# Substitutions in a minibinder directed at a sucrose-specific PTS component

The target was the sucrose-specific IIC component of a phosphotransferase system (PTS) from Erwiniaceae, possibly represented here by a single domain. All structures and binding effects below came from computation rather than measurement.

Target sequence: MEHQRLATAVLAALGGADNLATLRYCASRVRIRLHDSAQLDRQLIEQQPSVRALLEVTVAPQLTELQLVMGPGQARPLYQALVELVGKK

The site comprised the target's strand residues Tyr25, Cys26, Arg29, Arg31, Arg52, Ala53, Leu55 and Val69, loop residues Ala27, Ser28 and Met70 to Gly73, and the helical Arg76.

Starting binder, 68 residues: PSREEMVSLAERFVEWLRKHPDEYDEEELEFIRAMEEFIQTRSEETYQRLRAKYEQFKPMAEVILNEN

Computed backbone of the complex, before any changes:
């Protein structure tokens, strides 16, 4: 599945499953919070053709959320693939 | 963007969001609500609330709406 390969690359760029603090999605984005933001490889994520943009949003004074903007209908499949990869850990 | 441009972009983004109604998060719901209140009232107060919500959403709305 192409979403599984995308999720593998994205997870590696996020520093692996152990670095994921929260994983959510919505209509427009996959929303991710990391334990250690220094492990983020932004360029690797932005190079993925299915990821339209990577946004870094300050959601609280010491908390930045990563938001992967996906094309229409594509946030949920990436989220589901990431959940599956994290569950195999 | 101008008032007319902002309202037009906000309406287009809300229309896109409505294609995925089961997937809204809290921010998307608040934006849709702000748009609906402005459309129903057309007041300066509801315009300013819509504008504030659009500015929070602008980076992702512009990426999504600029797709080819």
């Amino acid at each position: 599945m192409e979403h599984q390969r995308l999720a593998t690359a994205v997870l590696a760029a996020l520093g692996g499953a152990d670095n994921l603090a929260t994983l959510r999605y919505c209509a427009s984005r996959v929303r991710i919070r990391l334990h250690d933001s220094a492990q983020l490889d932004r360029q690797l994520i932005e190079q993925q053709p299915s990821v339209r943009a990577l946004l870094e949003v300050t959601v609280a004074p010491q908390l930045t959320e990563l938001q992967l903007v996906m094309g229409p209908g594509q946030a949920r499949p990436l989220y589901q693939a990431l959940v599956e990869l994290v569950g195999k850990k | 963007p101008s008032r007319e441009e902002m309202v037009s972009l906000a309406e287009r983004f809300v229309e896109w969001l409505r294609k995925h109604p089961d997937e809204y998060d809290e921010e998307e719901l608040e934006f849709i609500r702000a748009m609906e209140e402005f459309i129903q009232t057309r007041s300066e107060e509801t315009y300013q609330r819509l504008r504030a919500k659009y500015e929070q959403f602008k980076p992702m709305a512009e990426v999504i709406l600029n797709e080819n």

The binder met this site with Trp16 of helix 1, an acidic stretch running from the following loop into helix 2, and one face of helix 3. Each design was built on and compared with the template, the best binder up to that point. All substitutions were in the binder.

## Asp25→Leu

Asp25, in the loop before helix 2, lay against target Cys26 and formed salt bridges with target Arg29 and Arg31. The variant's predicted engagement with the target faded, and the template was kept. No reliable pose emerged, plausibly because leucine cannot pair with arginine's charge.

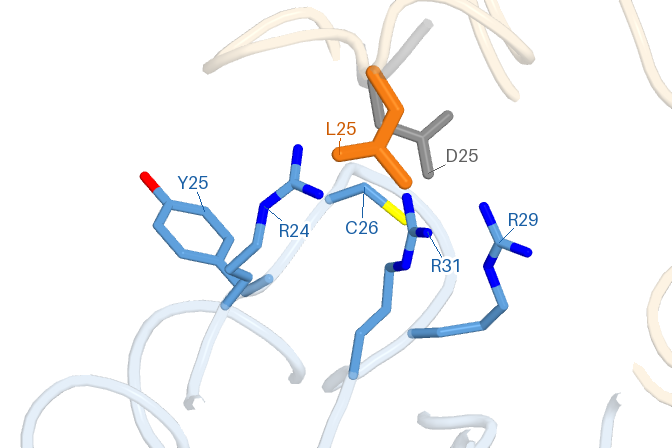
Asp25→Leu overlaid on the template's pose near target Cys26, Arg29 and Arg31, with the old side chain gray, the new one orange and target residues blue. Only one of the repeated predictions is pictured each time, with dashes for its possible hydrogen bonds; the text counts only contacts that most of the models share.

## Asp25→Glu, Glu26→Tyr and Glu67→Gln

Like Asp25, Glu26 in helix 2 paired with target Arg31, while Glu67 in helix 3 paired with target Arg52 and touched target Pro72. These substitutions made predicted binding weaker and were dropped. The complex could not be modelled with confidence. Removing acids from an arginine-rich site may have been responsible, although the longer side chain at 25 could also have contributed.

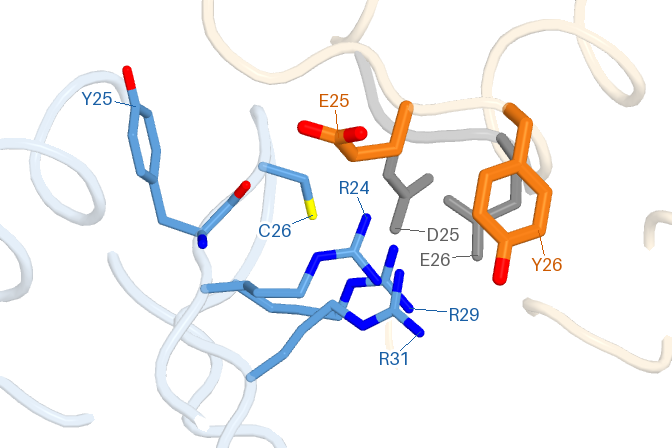
Asp25→Glu and Glu26→Tyr overlaid on the template's pose near target Cys26, Arg29 and Arg31.

## Leu17→Ile, Tyr24→Phe, Pro59→His and Ile64→Glu

Leu17 in helix 1 and Tyr24 in the loop grazed target Ala27, with Tyr24 also near target Cys26. In helix 3, Pro59 rested on target Leu55, and Ile64 on target Ser28 and Val69. The variant showed a computed loss in affinity and was set aside. Its placement was uncertain. A charge facing the nonpolar target Val69 was one possible cause among several.

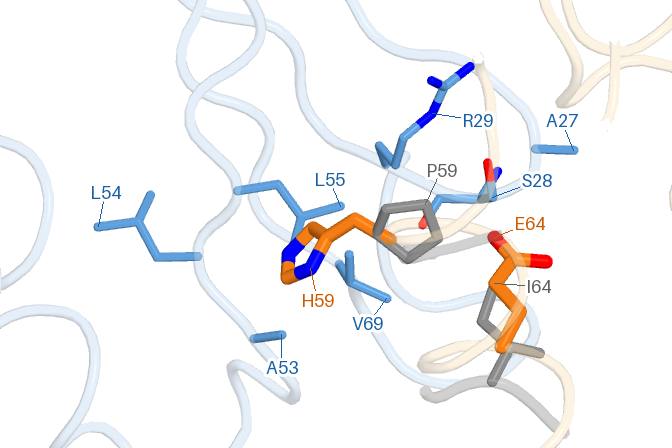
Ile64→Glu and Pro59→His overlaid on the template's pose near target Ser28, Leu55 and Val69.

## Glu26→Gln, Glu27→Lys and Glu28→Ala

In helix 2, Glu26 paired with target Arg31, and Glu27 and Glu28 with target Arg29. Glu28 also hydrogen-bonded to the target's Ala27–Ser28 backbone and Ser28 side chain. The binder's modelled hold was weaker in this variant, so the template remained. No dependable pose was found, probably reflecting the loss of both charge pairing and hydrogen bonding.

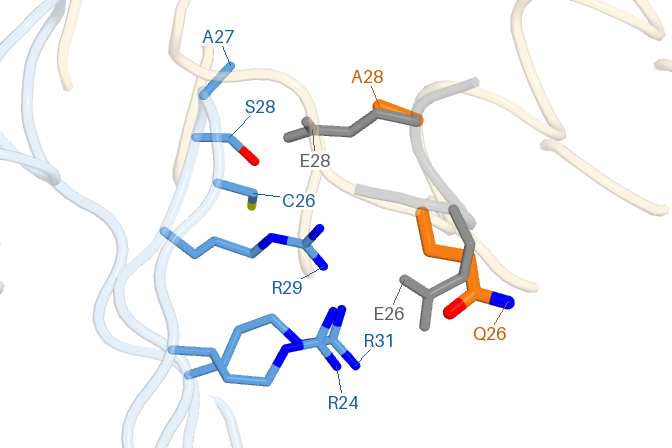
Glu28→Ala and Glu26→Gln overlaid on the template's pose near target Ala27, Ser28, Arg29 and Arg31.

## Tyr24→Trp

Tyr24 made only glancing contact with target Cys26 and Ala27. Predicted engagement intensified greatly, and this design became the template. Trp24 itself merely brushed target Ala27, but helix 3 gained packing: Phe57 on target Arg29, Met60 on target Ser28 and Ile64 on target Pro72. Glu67 lost its packing on target Arg52. The larger ring may have acted indirectly, by settling the binder's fold.

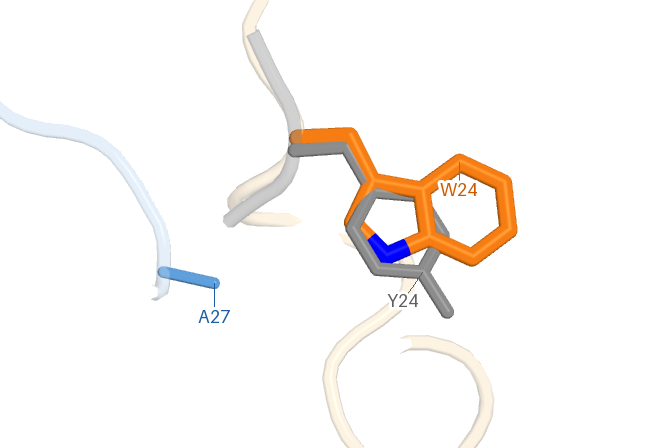
Tyr24→Trp beside target Ala27.

## His20→Phe

His20, in the loop after helix 1, lightly touched target Ala27. Its replacement made predicted binding weaker and was not retained. Phe20 packed against target Ala27 and Gly73, while Phe57 lost contact with target Arg29, suggesting that in this background the local gain had a cost elsewhere.

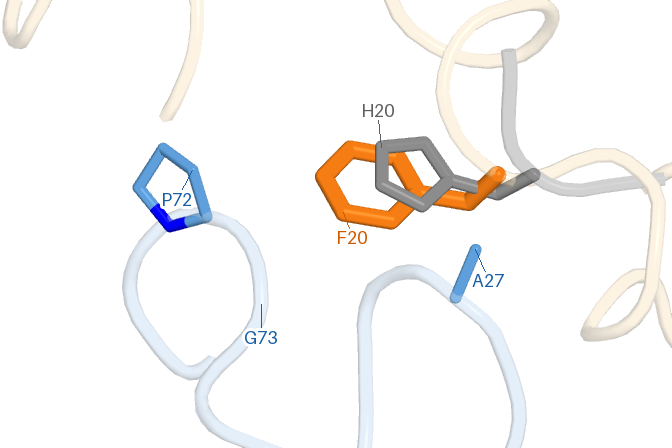
His20→Phe beside target Ala27, Pro72 and Gly73.

## His20→Tyr, Glu27→Leu and Glu28→Thr

His20 grazed target Ala27, Glu27 now only grazed target Arg29 and Arg31, and Glu28 hydrogen-bonded to target Ala27 and Ser28. The computed result was a large loss in affinity, and the design was discarded. It had no reliable pose. Threonine may be too short and lack the charge to replace Glu28, though its effect was not isolated.

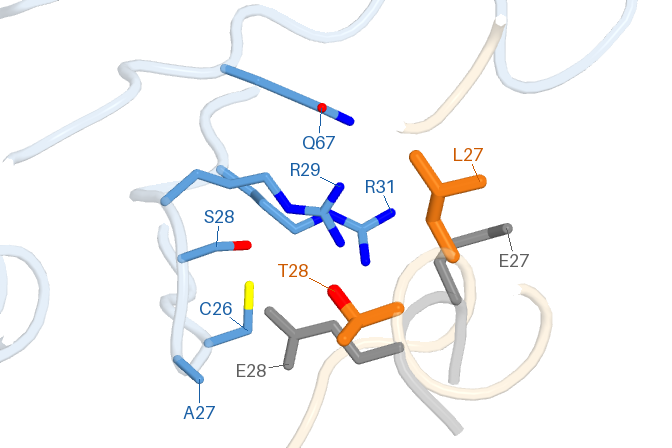
Glu28→Thr and Glu27→Leu overlaid on the template's pose near target Ala27, Ser28, Arg29 and Arg31.

## Phe57→Leu

Phe57 in helix 3 lay against target Arg29. The variant's modelled hold was much weaker, leaving the template unchanged. No confident placement was obtained. Aromatic rings pack well against arginine, and this template, with methionine at 60, may have depended on that support.

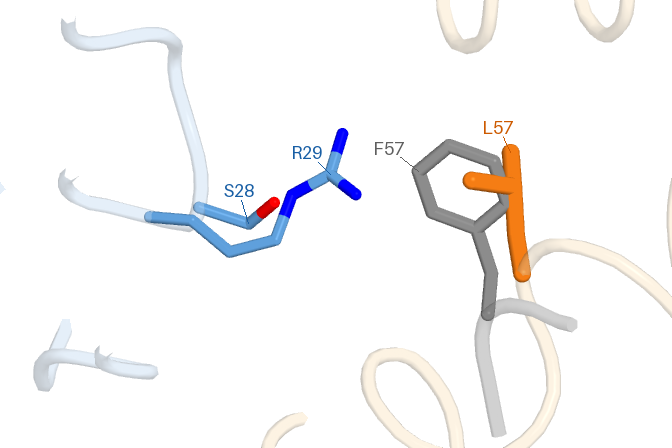
Phe57→Leu beside target Ser28 and Arg29.

## Leu17→Ile

Leu17 sat at the margin of the interface, just reaching target Ala27. Predicted engagement faded sharply, and the substitution was rejected. The pose became uncertain, which so slight a contact did not explain. The β-branched isoleucine may have disturbed helix 1 or its packing within the binder.

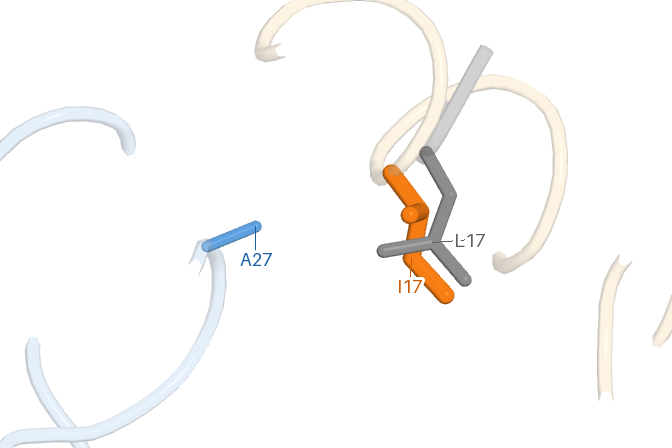
Leu17→Ile beside target Ala27.

## Glu26→Lys

In this template, Glu26 formed salt bridges with target Arg24 and Arg31. The substitution made predicted binding weaker and was not kept. Lys26 had no persistent target contact, consistent with repulsion between like charges.

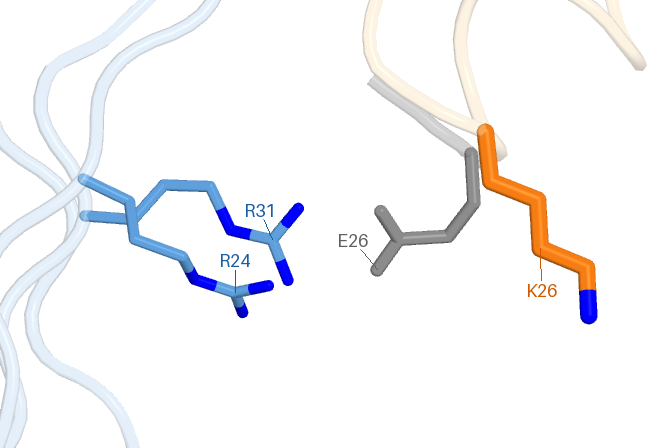
Glu26→Lys near target Arg24 and Arg31.

## Glu37→Asp, Gln56→Lys and Met60→Ala

Glu37 in helix 2 and Gln56 in helix 3 had no lasting target contact, whereas Met60 spanned target Ser28, Arg29, Leu55 and Val69. The variant registered a computed loss in affinity and was dropped. Ala60 reached only target Arg29, and Asp37 and Lys56 stayed clear. Among other shifts, Glu27 gained a salt bridge to target Arg31, while Asp25 and Glu26 lost theirs to target Arg29 and Arg24, respectively. The loss could not be assigned to any one substitution.

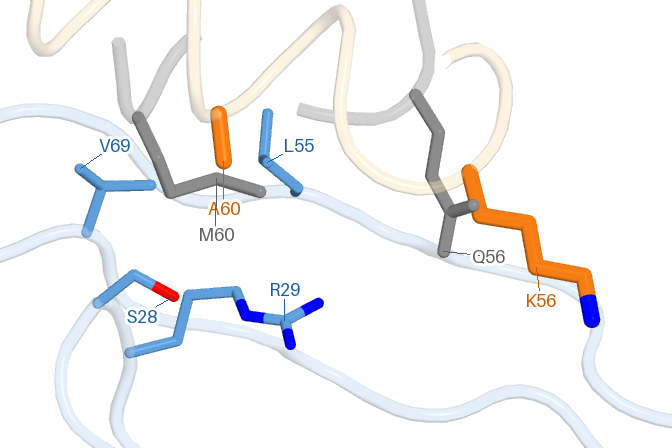
Met60→Ala and Gln56→Lys near target Ser28, Arg29, Leu55 and Val69.

## Phe57→Val, Pro59→Ala and Asn68→Gln

Phe57 contacted target Arg29 and Pro59 target Leu55, while the terminal Asn68 made no stable contact. The binder's modelled hold was much weaker, and the template stood. No trustworthy pose resulted. As with Phe57→Leu, removing the ring while Met60 remained may have been the cause.

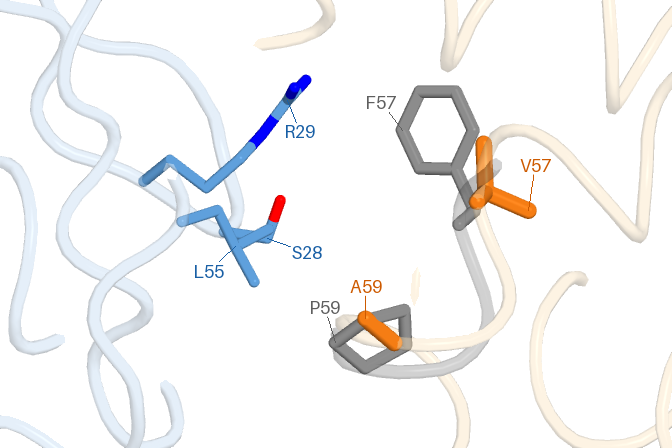
Pro59→Ala and Phe57→Val near target Ser28, Arg29 and Leu55.

## His20→Phe, Phe57→Leu and Met60→Ala

His20 grazed target Ala27, Phe57 lay on target Arg29, and Met60 covered target Ser28, Arg29, Leu55 and Val69. Predicted engagement intensified, and this design became the template.

Phe20 packed on target Pro72 and Gly73, Ala60 touched target Arg29, and Leu57 only brushed it. Glu23 gained contact with target Arg76, Glu27 with target Arg31 and Val63 with target Ala53. Trp16 left target Pro72, and Asp25 and Glu26 lost salt bridges to target Arg29 and Arg31, respectively. Each substitution had previously appeared in a poorer design, so their effects seemed interdependent. Smaller side chains on helix 3 may have let the binder reseat in a way that suited Phe20.

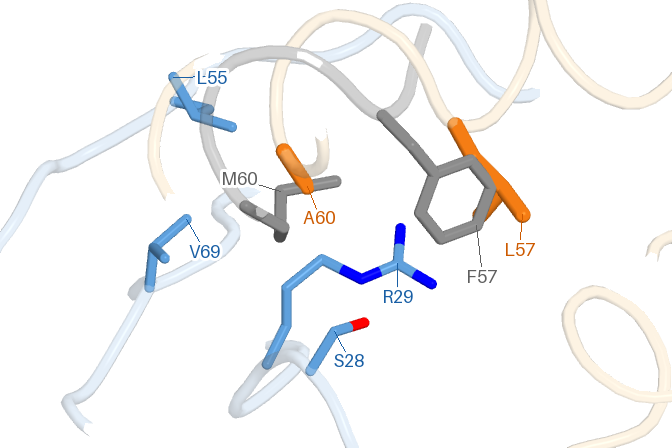
Met60→Ala and Phe57→Leu near target Ser28, Arg29, Leu55 and Val69.

## Ala60→Leu

Ala60 contacted only target Arg29. The substitution made predicted binding weaker, so alanine was kept. Leu60 reached target Ser28, Arg29 and Val69, and Trp16, Phe20 and Asp25 also gained contacts, but Ile64 lost target Ser28 and Val69. The added bulk may have competed with Ile64 for the same surface.

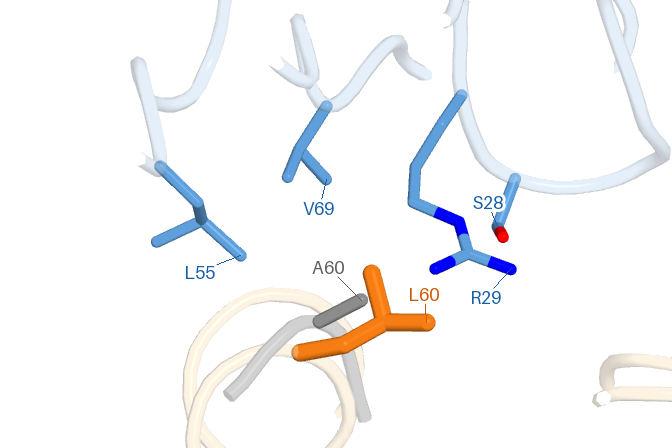
Ala60→Leu beside target Ser28, Arg29, Leu55 and Val69.

## Lys19→Gln, Pro59→Ile, Asn66→Ala and Asn68→Gln

Lys19 in helix 1 had no lasting target contact. Pro59 now only skimmed target Leu55, and Asn66 and Asn68 skimmed target Arg52. The variant showed a computed gain in affinity and became the template.

Ile59 packed on target Leu55 and Gln68 grazed target Pro72, while Gln19 and Ala66 stayed clear. Trp16 regained target Pro72, Asp25 regained target Arg29, and Phe20 shifted from target Pro72 to Ala27. Glu23 lost target Arg76, and Glu27 its salt bridge to target Arg31. Better nonpolar packing at 59 and helix-favoring residues at 59 and 66 may have helped, but none was tested alone.

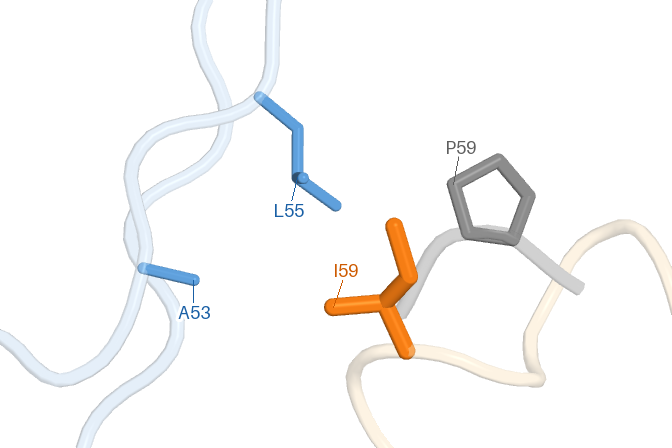
Pro59→Ile beside target Ala53 and Leu55.

## Asp25→Ile, Leu57→Lys, Ile59→Tyr and Glu67→Arg

Asp25 paired with target Arg29 and Arg31, and Glu67 with target Arg52. Leu57 brushed target Arg29, and Ile59 rested on target Leu55. The modelled hold was much weaker, and the design was discarded. No reliable pose was found, probably because acids were removed and positive charges introduced opposite the target's arginines.

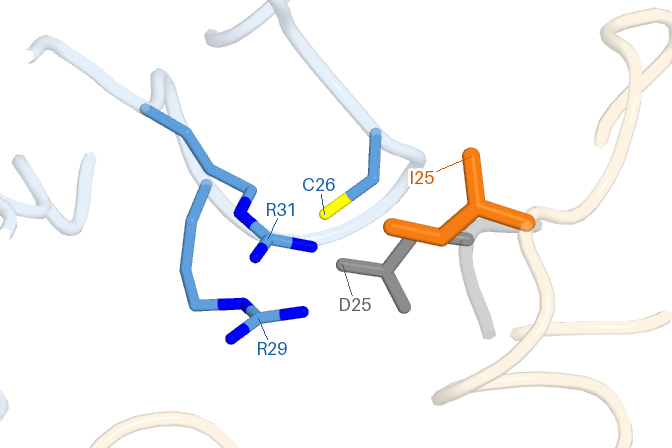
Asp25→Ile overlaid on the template's pose near target Cys26, Arg29 and Arg31.

## Val63→Thr

Val63 in helix 3 packed against target Arg52 and Val69. Predicted engagement faded, and valine was retained. Thr63 kept the same partners, although Glu26 lost its salt bridge to target Arg31. Threonine has a similar shape, so its hydroxyl was probably ill suited to this largely nonpolar contact.

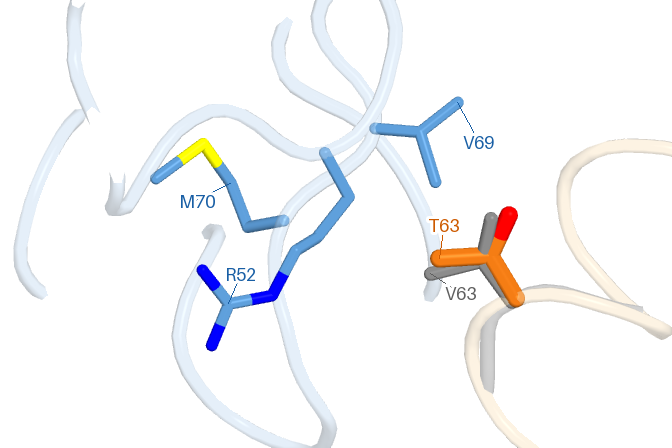
Val63→Thr beside target Arg52, Val69 and Met70.

## Glu15→Ala

Glu15 in helix 1 had no persistent target contact. The substitution made predicted binding essentially no different, and the template was kept. Ala15 also stayed clear, while Glu23 gained a hydrogen bond to target Tyr25 and Phe20 lost target Gly73. This acid apparently mattered little because it lay outside the interface.

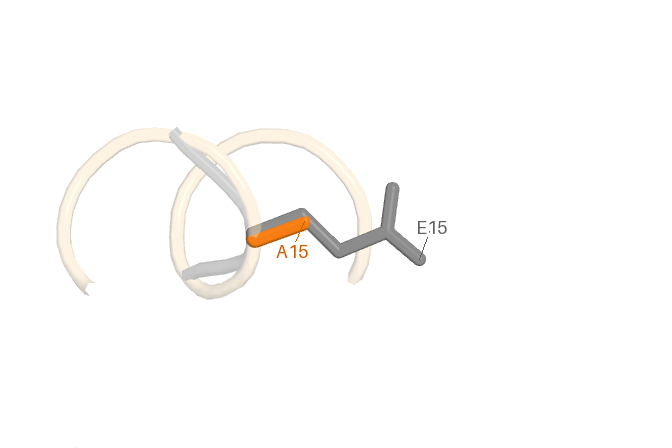
Glu15→Ala, with no target residue close enough to be drawn.

## Arg33→Gln, Tyr47→Leu and Tyr54→Phe

Arg33 in helix 2 and Tyr47 and Tyr54 in helix 3 made no stable target contact. The variant gave a computed loss in affinity and was not adopted. The new residues also stayed off the target. Trp16, Ile64 and Glu67 lost target Pro72, whereas Phe20 gained it, Glu27 gained target Arg31 and Val63 gained target Ala53. Altered packing within the binder may have shifted its binding face.

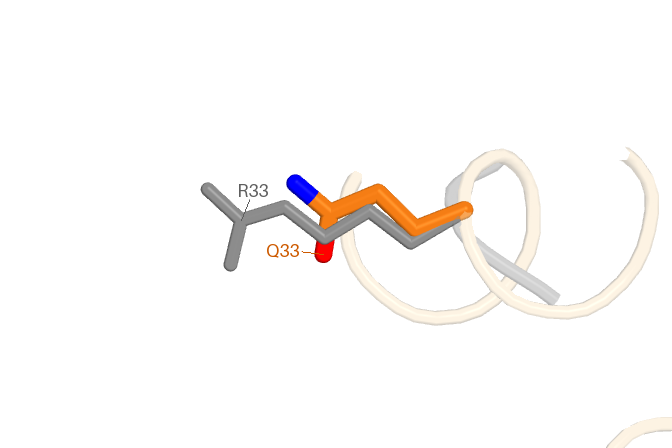
Arg33→Gln, with no target residue close enough to be drawn.

## The final design

The best design carried Lys19→Gln, His20→Phe, Tyr24→Trp, Phe57→Leu, Pro59→Ile, Met60→Ala, Asn66→Ala and Asn68→Gln. It was predicted to bind far better than the starting binder, with a confidently modelled interface.

Final sequence: PSREEMVSLAERFVEWLRQFPDEWDEEELEFIRAMEEFIQTRSEETYQRLRAKYEQLKIAAEVILAEQ

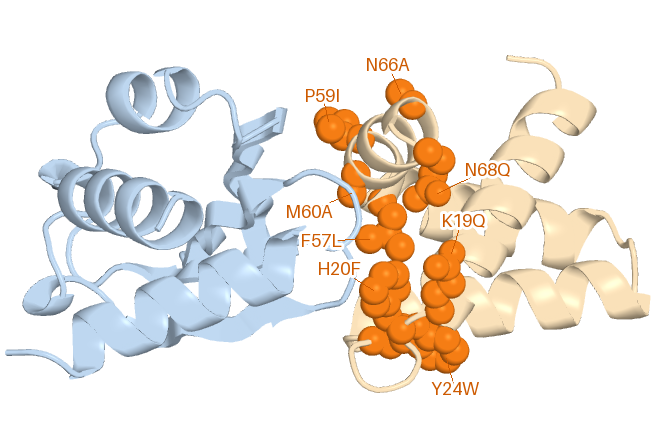
The final complex, with the target pale blue, the binder pale orange and side chains that differ from the start as orange spheres.

## What the predictions favored at this site

The predictions favored acids opposite the target's arginines: binder Asp25, Glu26 and Glu27 facing target Arg29 and Arg31, and Glu67 facing target Arg52. Binder Glu28 hydrogen-bonded to the target's Ala27–Ser28 loop, and the backbone of Glu23 to that of target Ala27. Every design that replaced an acid at 25 to 28 or 67 fared worse, although only 25 and 26 were changed singly.

Nonpolar packing completed the interface. Binder Trp16 and Phe20 covered the target loops around Ala27, Pro72 and Gly73, while binder Ile59, Val63 and Ile64 met target Leu55, Val69 and Pro72, respectively. Tryptophan at 24 and leucine at 17 were preferred despite little direct contact. Phe20, Leu57 and Ala60 were favored as a set, and neither of the first two helped alone.

The predictions argued against positive charges facing the arginines, a polar side chain at 63, and leucine at 60 once that set was in place. They also called for care with substitutions away from the interface, which could still lower predicted affinity.